# Swapping side chains in a minibinder for a WYL domain protein

An arginine on a β-strand, flanked by more arginines and a tyrosine, marks this site on a WYL domain-containing protein from Nitrospirota. Facing it is a helical minibinder of 65 residues. Structures and changes in binding all come from computer modelling, with nothing measured in a lab.

Target: MVTSYDIWQVVTNAIQETKIVMLSYRKQNGEIVSHQVVPIDILVRMRTDGRRVEYLFGHRLDFPFRERGGRTERSFLLEKILAIRATEHRFHPTEYVDLTSTQPRWFIPRKWAEQIKKVA

Starting binder: QNFYDYFPGDEGELLRRFAEAKAAGDEAAMRRTFELMAEMFDIDEKEGEEMMREFYREFLELLRQ

Predicted starting complex, target first:
């Protein structure tokens, strides 16, 4: 069982290094599944009942991207992540985030905007 | 005031769709946003509605800033 601290560390490094992660997840129905995920950020929210909720926002790569009804964006509740690791595979942030016309407010720091300017 | 409830992608779009549906009284469109929230988080539709309404309330609080 991985801790929240360990998840934050793995995800932070993966975001900064543009690496795809592999995670094991307990679904609501109790099934344990594994997904390849492009990590975008970890968000923290306070529910109405006072619970703090942390979730990994990312893109699942197990099925094709769809604009309607089959979108790949998923929010993985950290409490349900059983294991997570960075893989050797990288992703290109511009495929997932428009870095030229948006100014996202990231919880996890990264230099994606600077990285794409150097390649141009 | 230090809360981020917008990110690139579906969370911000769902908030916008919910706000528009609510203003129009469009119950079917509101339910569609609950379904999409539930799918995104892998939770049931009732919890999806609760989270959508909580995100919307937080969004309204941020606008008051």
């Amino acid at each position: 069982m991985v801790t929240s601290y360990d998840i934050w560390q793995v995800v932070t490094n993966a975001i900064q290094e543009t690496k795809i992660v592999m995670l094991s997840y307990r679904k609501q129905n109790g099934e344990i599944v594994s997904h390849q995920v492009v990590p975008i950020d970890i968000l923290v929210r306070m529910r109405t009942d006072g619970r703090r909720v942390e979730y990994l926002f990312g893109h699942r790569l197990d099925f094709p991207f769809r604009e309607r009804g089959g979108r790949t964006e998923r929010s993985f509740l950290l409490e349900k992540i059983l294991a997570i690791r960075a893989t050797e595979h990288r992703f290109h942030p511009t495929e997932y985030v428009d870095l030229t016309s948006t100014q996202p407010r990231w919880f996890i720091p990264r230099k994606w905007a600077e990285q794409i300017k150097k390649v141009a | 005031q230090n809360f981020y409830d917008y990110f690139p992608g579906d969370e911000g779009e769902l908030l916008r769709r919910f706000a528009e549906a609510k203003a129009a009284g469009d119950e079917a469109a509101m339910r569609r946003t609950f379904e999409l929230m539930a799918e995104m988080f892998d939770i049931d539709e009732k919890e999806g509605e609760e989270m959508m309404r909580e995100f919307y309330r937080e969004f309204l609080e941020l606008l008051r800033q």

That arginine is the target's R45. Each mutant below is compared with the reference, the best design so far, which at first is the starting binder. Swaps are always in the binder.

## Y to F at position 4, F to E at 41, E to Y at 54

Loop residue Y4 has no steady contact. F41, on helix 2, rests on target Y55, S75 and L77, while E54, on helix 3, salt-bridges to target R47 and hydrogen-bonds to T48. What follows from swapping all three?

Prediction: The modelled interaction gets much weaker, with no reliable pose. Lost packing or a lost charge pair could be responsible, but the swaps cannot be separated.

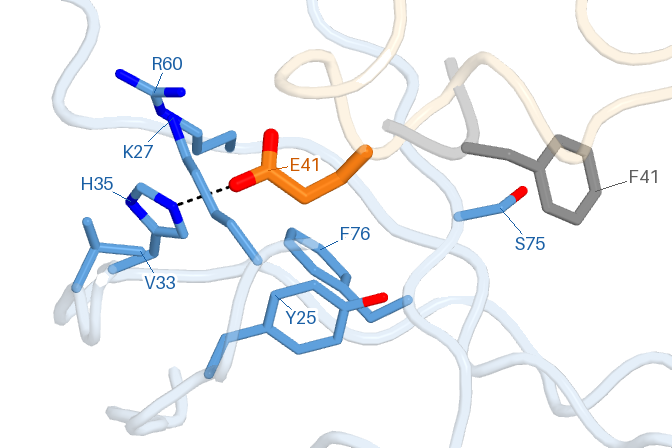
F to E at position 41 near target Y25, K27 and S75, with the old side chain gray, the new one orange and target residues blue. The close-ups each come from a single predicted structure, whose polar contacts are dashed; the discussion ignores those that don't recur across predictions.

## F to M at position 7, E to D at 11, E to R at 39

Loop residue F7 grazes target R45. E11, on helix 1, salt-bridges to R45 and hydrogen-bonds to target Y55 and S75. E39, on helix 2, pairs with target R74. How does this mutant fare?

Prediction: It is a far poorer predicted binder and cannot be placed with confidence. Arginine facing arginine may repel, though the other swaps could matter as much.

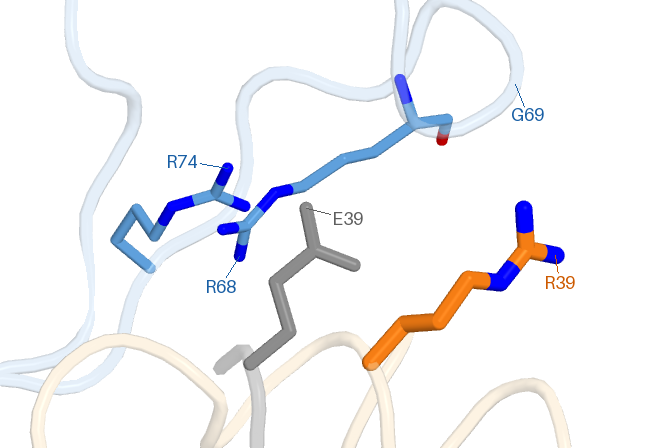
E to R at position 39, beside target R68 and R74.

## Y to S at position 4, D to Y at 10, F to A at 41

Y4 has no regular partner. D10, on helix 1, salt-bridges to target R71 and makes a backbone hydrogen bond with E73, and F41 lies against target Y55. What if aromatic rings leave two positions and one arrives at the third?

Prediction: A much weaker binder is expected, with no trustworthy pose. Removing D10's charge or F41's bulk is a plausible cause.

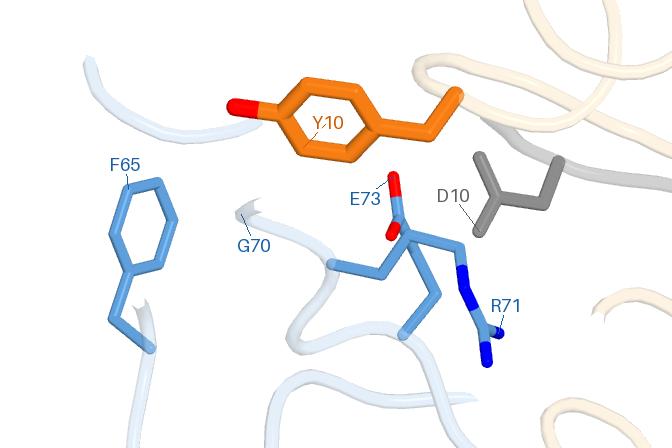
D to Y at position 10, beside target R71 and E73.

## E to G at position 39

E39 forms a salt bridge with target R74. What happens with no side chain here?

Prediction: The modelled interaction weakens sharply, and its geometry becomes uncertain. Glycine cannot pair with arginine, and it may also loosen helix 2.

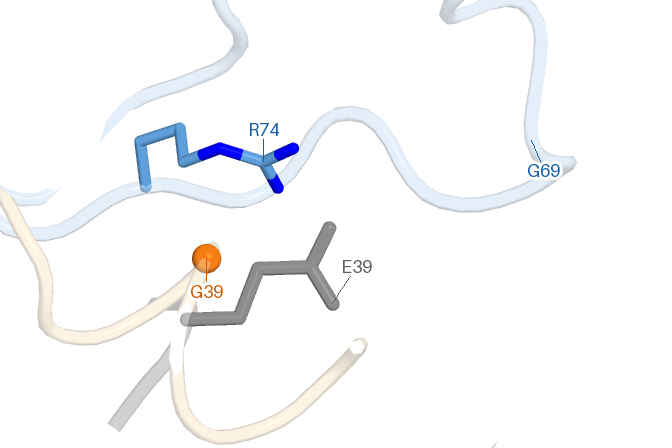
E to G at position 39, near target G69 and R74.

## R to H at position 32, D to H at 42, E to S at 50

R32, on helix 2, has no lasting contact. Loop residue D42 lies against target K27 and hydrogen-bonds to the backbone of Q28. E50, on helix 3, pairs with target R47. What do these swaps do together?

Prediction: They make a far poorer predicted binder, without a dependable pose. Losing acids beside positive target residues may contribute.

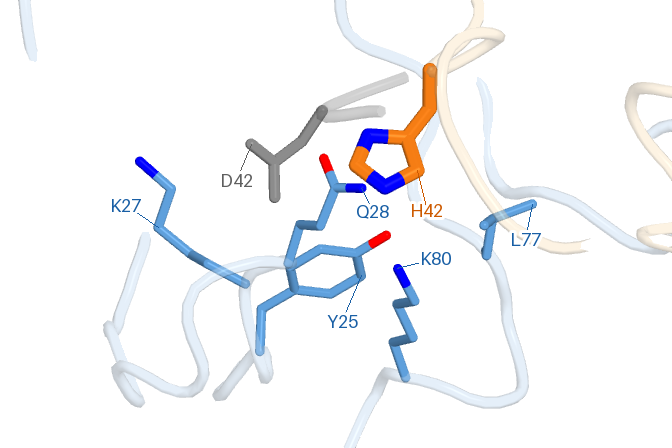
D to H at position 42 near target K27 and Q28, with the mutant laid onto the earlier design's pose.

## E to T at position 39

Threonine offers a hydroxyl in place of the carboxylate that meets target R74. How does that exchange go?

Prediction: The mutant is expected to bind much more weakly, and no clear pose emerges. Like glycine, threonine is uncharged and ill suited to helices, so either property could explain it.

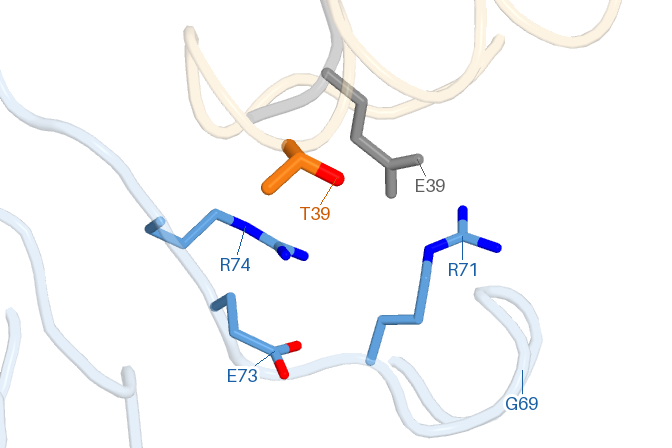
E to T at position 39, near target R71, E73 and R74.

## F to M at position 41

The ring of F41 sits on target Y55, S75 and L77. What does a different hydrophobic side chain do there?

Prediction: The modelled interaction is much weaker, with no settled placement. The patch probably suits a broad, rigid ring better than a flexible chain.

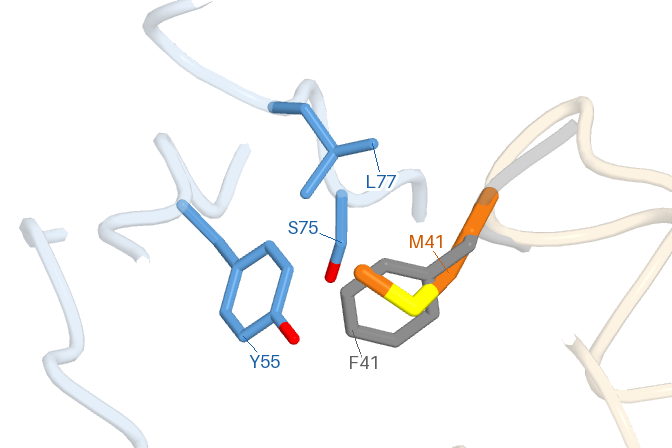
F to M at position 41, against target Y55, S75 and L77.

## E to D at position 11, D to Q at 42, F to W at 55

E11 reaches target R45, Y55 and S75, and D42 meets target K27 and Q28. The binder's F55, on helix 3, leans on target R45 and Y55. What comes of shortening the first and enlarging the others?

Prediction: A far poorer predicted binder results, its position on the target unresolved. Any of these size changes might spoil the fit.

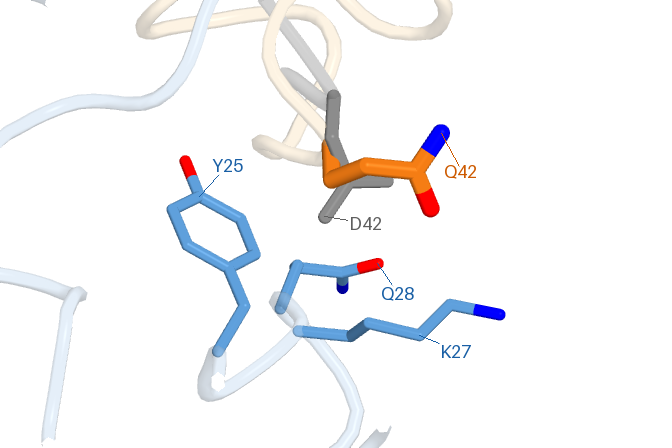
D to Q at position 42, near target Y25, K27 and Q28.

## E to D at position 39

Aspartate carries the same charge that E39 presents to target R74, on a shorter arm. Does the length matter?

Prediction: The modelled interaction is about unchanged, and the reference keeps E39. D39 pairs with target R74 and also R68. Set beside glycine and threonine, this suggests that negative charge matters more here than reach.

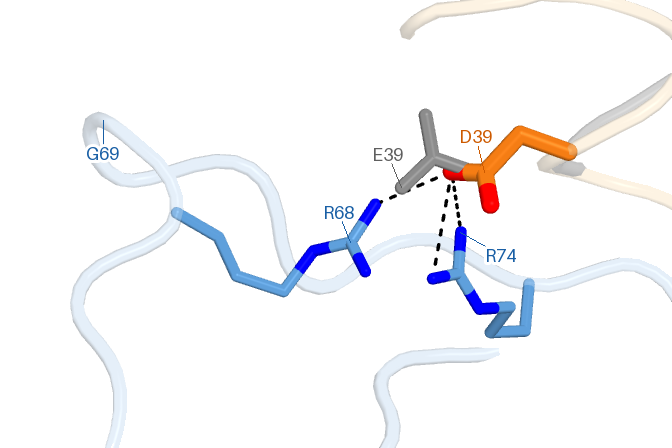
E to D at position 39, with target R68 and R74.

## D to E at position 42

D42 touches target K27 and hydrogen-bonds to the Q28 backbone. What if this acid grows by one carbon?

Prediction: A much weaker binder is expected, and the pose is unreliable. Charge is preserved, so the backbone hydrogen bond or the loop's shape probably depends on aspartate's short length.

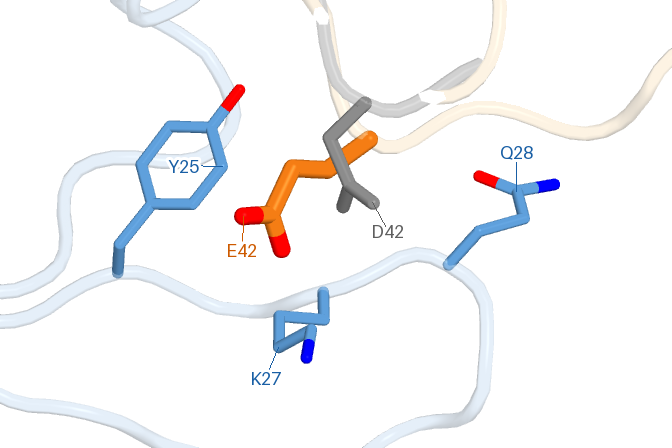
D to E at position 42, beside target Y25, K27 and Q28.

## E to D at position 11

E11 extends to target R45, Y55 and S75. What does shortening it do when nothing else changes?

Prediction: The modelled interaction gets far weaker, leaving no convincing pose. Aspartate likely falls short of these partners. This swap may also account for the earlier mutants that contained it.

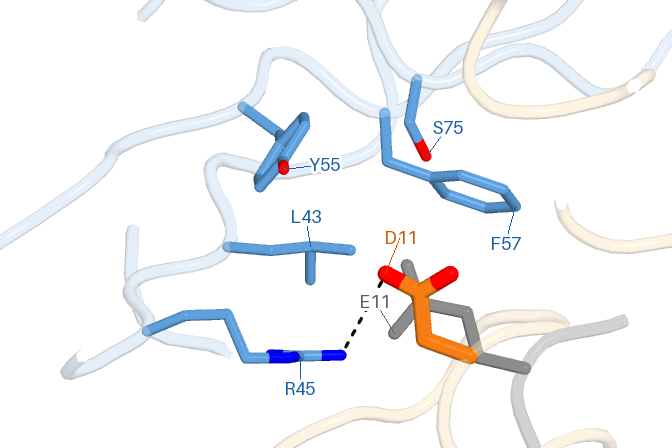
E to D at position 11, among target R45, Y55 and S75.

## Y to S at position 4

Y4 sits in the opening loop without a steady target contact. What does trimming it alone achieve?

Prediction: This is a better predicted binder, and it becomes the reference. S4 only brushes target P104, and E11 loses its salt bridge with target R45, so these contacts do not explain the gain. The earlier triple mutant with S4 presumably suffered from its other swaps.

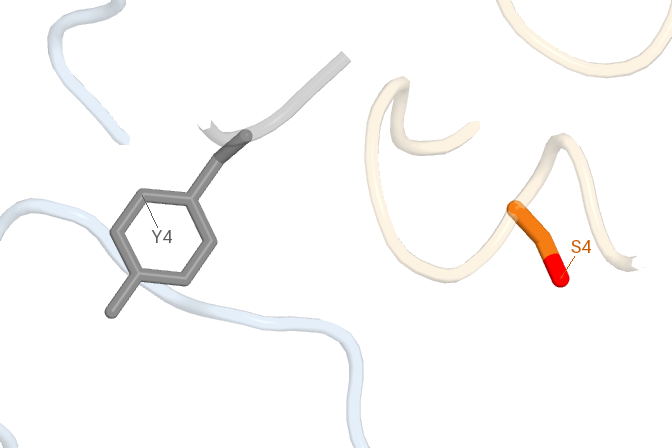
Y to S at position 4, with the old binder laid onto the new pose and no target residue close enough to draw.

## R to Y at position 17, F to V at 55, E to R at 58

R17, on helix 1, has no steady contact. The binder's F55 rests on target R45 and Y55, and E58, on helix 3, salt-bridges to R45. How does the site respond to this trio?

Prediction: The mutant is expected to be a far weaker binder, with no credible pose. Target R45 would face a like charge and less hydrophobic cover, though neither effect is isolated.

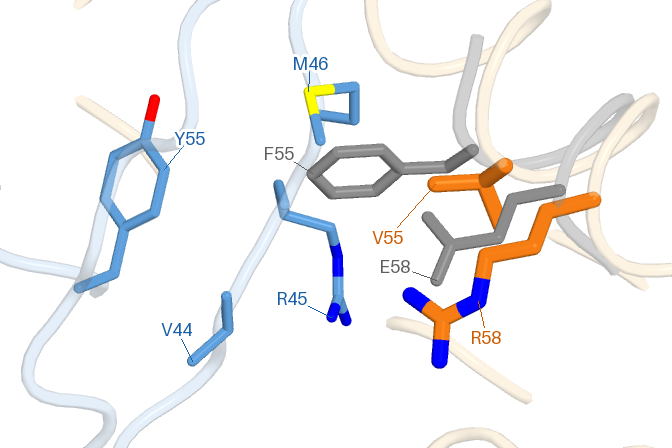
F to V at position 55 and E to R at position 58, near target R45 and Y55.

## F to Y at position 7, E to S at 11, D to Q at 42

In this reference, F7 packs against target R45, E11 hydrogen-bonds to target Y55 and S75, and D42 still meets target K27 and Q28. Where do these swaps lead?

Prediction: The modelled interaction weakens greatly, and the binder's placement is in doubt. A shorter residue 11 and a longer residue 42 both echo unfavorable single swaps, so either may be at fault.

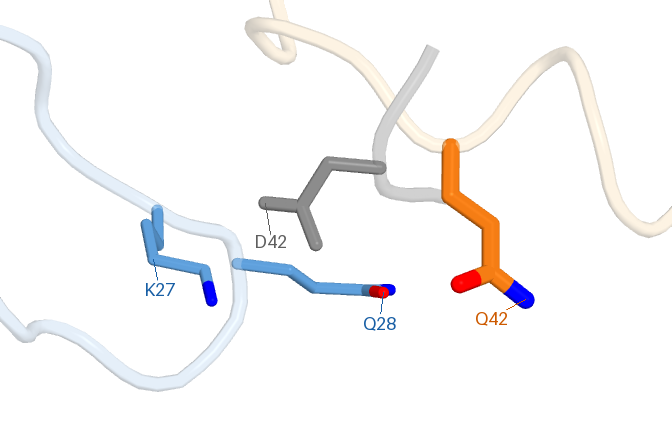
D to Q at position 42 beside target K27 and Q28, with the mutant laid onto the earlier design's pose.

## E to Q at position 11

E11 now touches target Y55 and S75 without a salt bridge. What does a neutral amide of the same length do?

Prediction: The modelled interaction gets stronger, and Q11 joins S4 in the reference. Q11 hydrogen-bonds to target R45 and S75, and the binder's E47 gains a hydrogen bond to target Q28. Some contacts fade, including F7 on target R45 and M40 on target R74. Given the aspartate result, reach and hydrogen bonding seem to count for more than charge here.

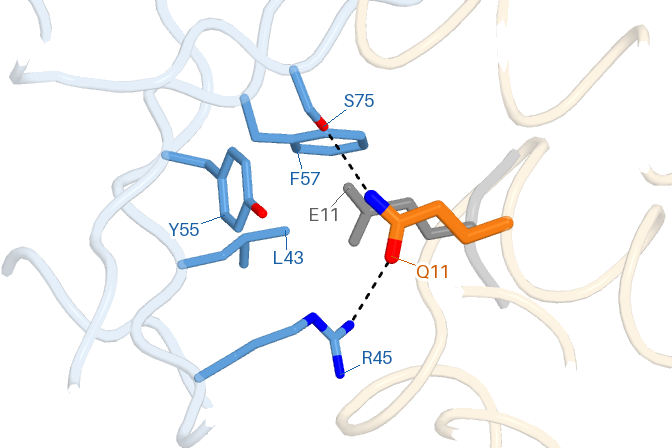
E to Q at position 11, among target R45, Y55 and S75.

## N to S at position 2, I to M at 43, F to M at 55

Of the loop residues, N2 has no steady contact and I43 skims target Q28. The binder's F55 lies on target R45. What happens with a serine and two methionines?

Prediction: The mutant is a better predicted binder, and all three swaps enter the reference. S2 stays free, M43 lightly touches target Q28 and Y55, and M55 still covers R45. Elsewhere, P8 now packs against target W106, and M51 against target R45 and R47. A snugger overall fit may explain the gain, but no single swap can be credited.

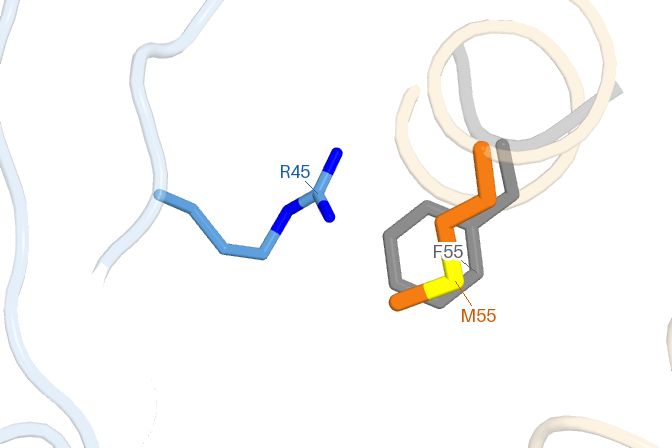
F to M at position 55, against target R45.

## E to K at position 54

E54 now salt-bridges to target R45 and R47 and hydrogen-bonds to T48. What does reversing its charge do?

Prediction: A much weaker binder is expected. K54 makes only a hydrogen bond to the backbone of target M46. Q11 regains a hydrogen bond to target R45, but the new packing of P8 and M51 disappears. Repulsion from the arginines probably displaces helix 3.

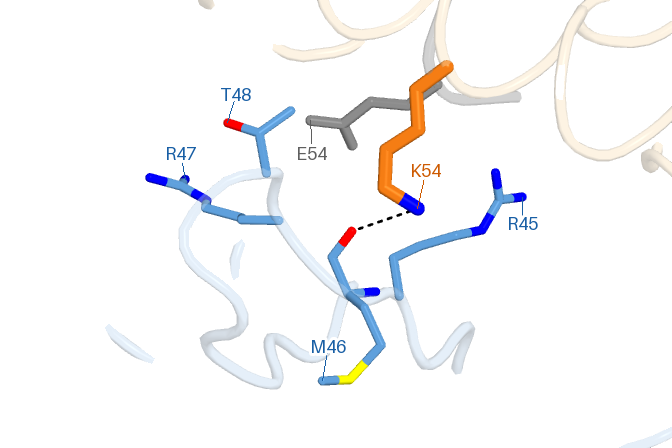
E to K at position 54, near target R45, M46, R47 and T48.

## M to Q at position 55

M55 lies against target R45. How does a polar side chain of similar size compare?

Prediction: The modelled interaction gets much weaker. Q55 hardly reaches R45, which also loses M51's packing and E54's salt bridge, and P8 leaves target W106. Arginine has a hydrocarbon stem and a flat face, which methionine or phenylalanine probably covers better than an amide does.

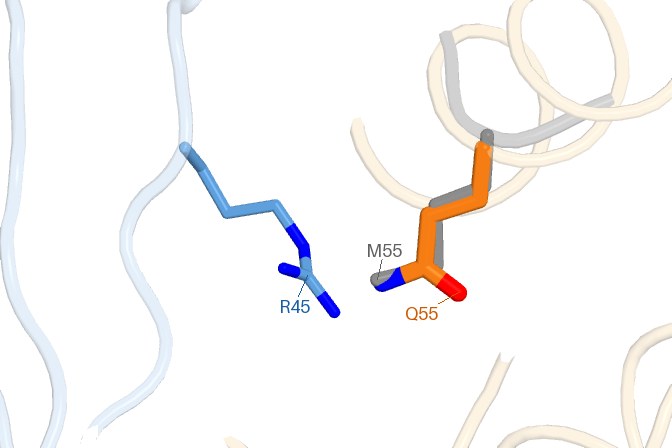
M to Q at position 55, beside target R45.

## The resulting design

The best design overall carries S2, S4, Q11, M43 and M55. It is a far better predicted binder than the start, with a confidently modelled interface.

Final binder: QSFSDYFPGDQGELLRRFAEAKAAGDEAAMRRTFELMAEMFDMDEKEGEEMMREMYREFLELLRQ

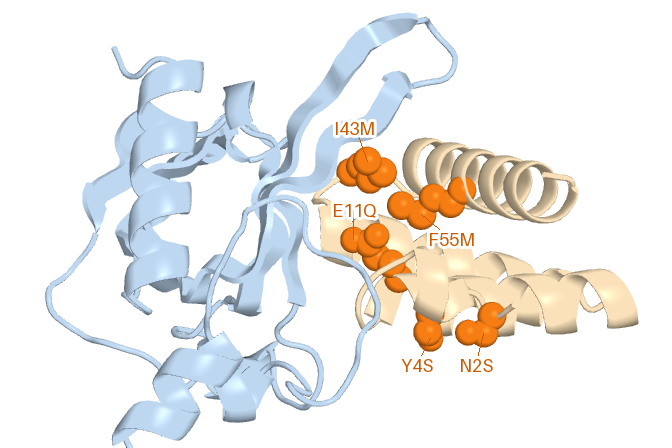
The whole final complex, with the target pale blue, the binder pale orange and side chains that differ from the start as orange spheres.

## What this target wants

The predictions favor acids facing the target's arginines: binder E54 at R45 and R47, and either E or D at position 39 for R74. Binder D10 and E58 pair with target R71 and R45, though neither is tested alone.

They also favor hydrophobic cover, with binder F41 on target Y55 and M55 on target R45. In the final model, binder M51 adds to this patch, and P8 rests on target L43, F57 and W106.

Elsewhere, size appears decisive. The models prefer glutamine's reach at binder position 11, toward target S75, and a short aspartate at 42, beside target K27 and Q28. At position 4 they prefer serine to tyrosine, for reasons that remain unclear.

The predictions argue against a positive charge at binder position 54, losing the acid at 39, shortening 11, lengthening 42, replacing the ring at 41 and putting a polar amide at 55.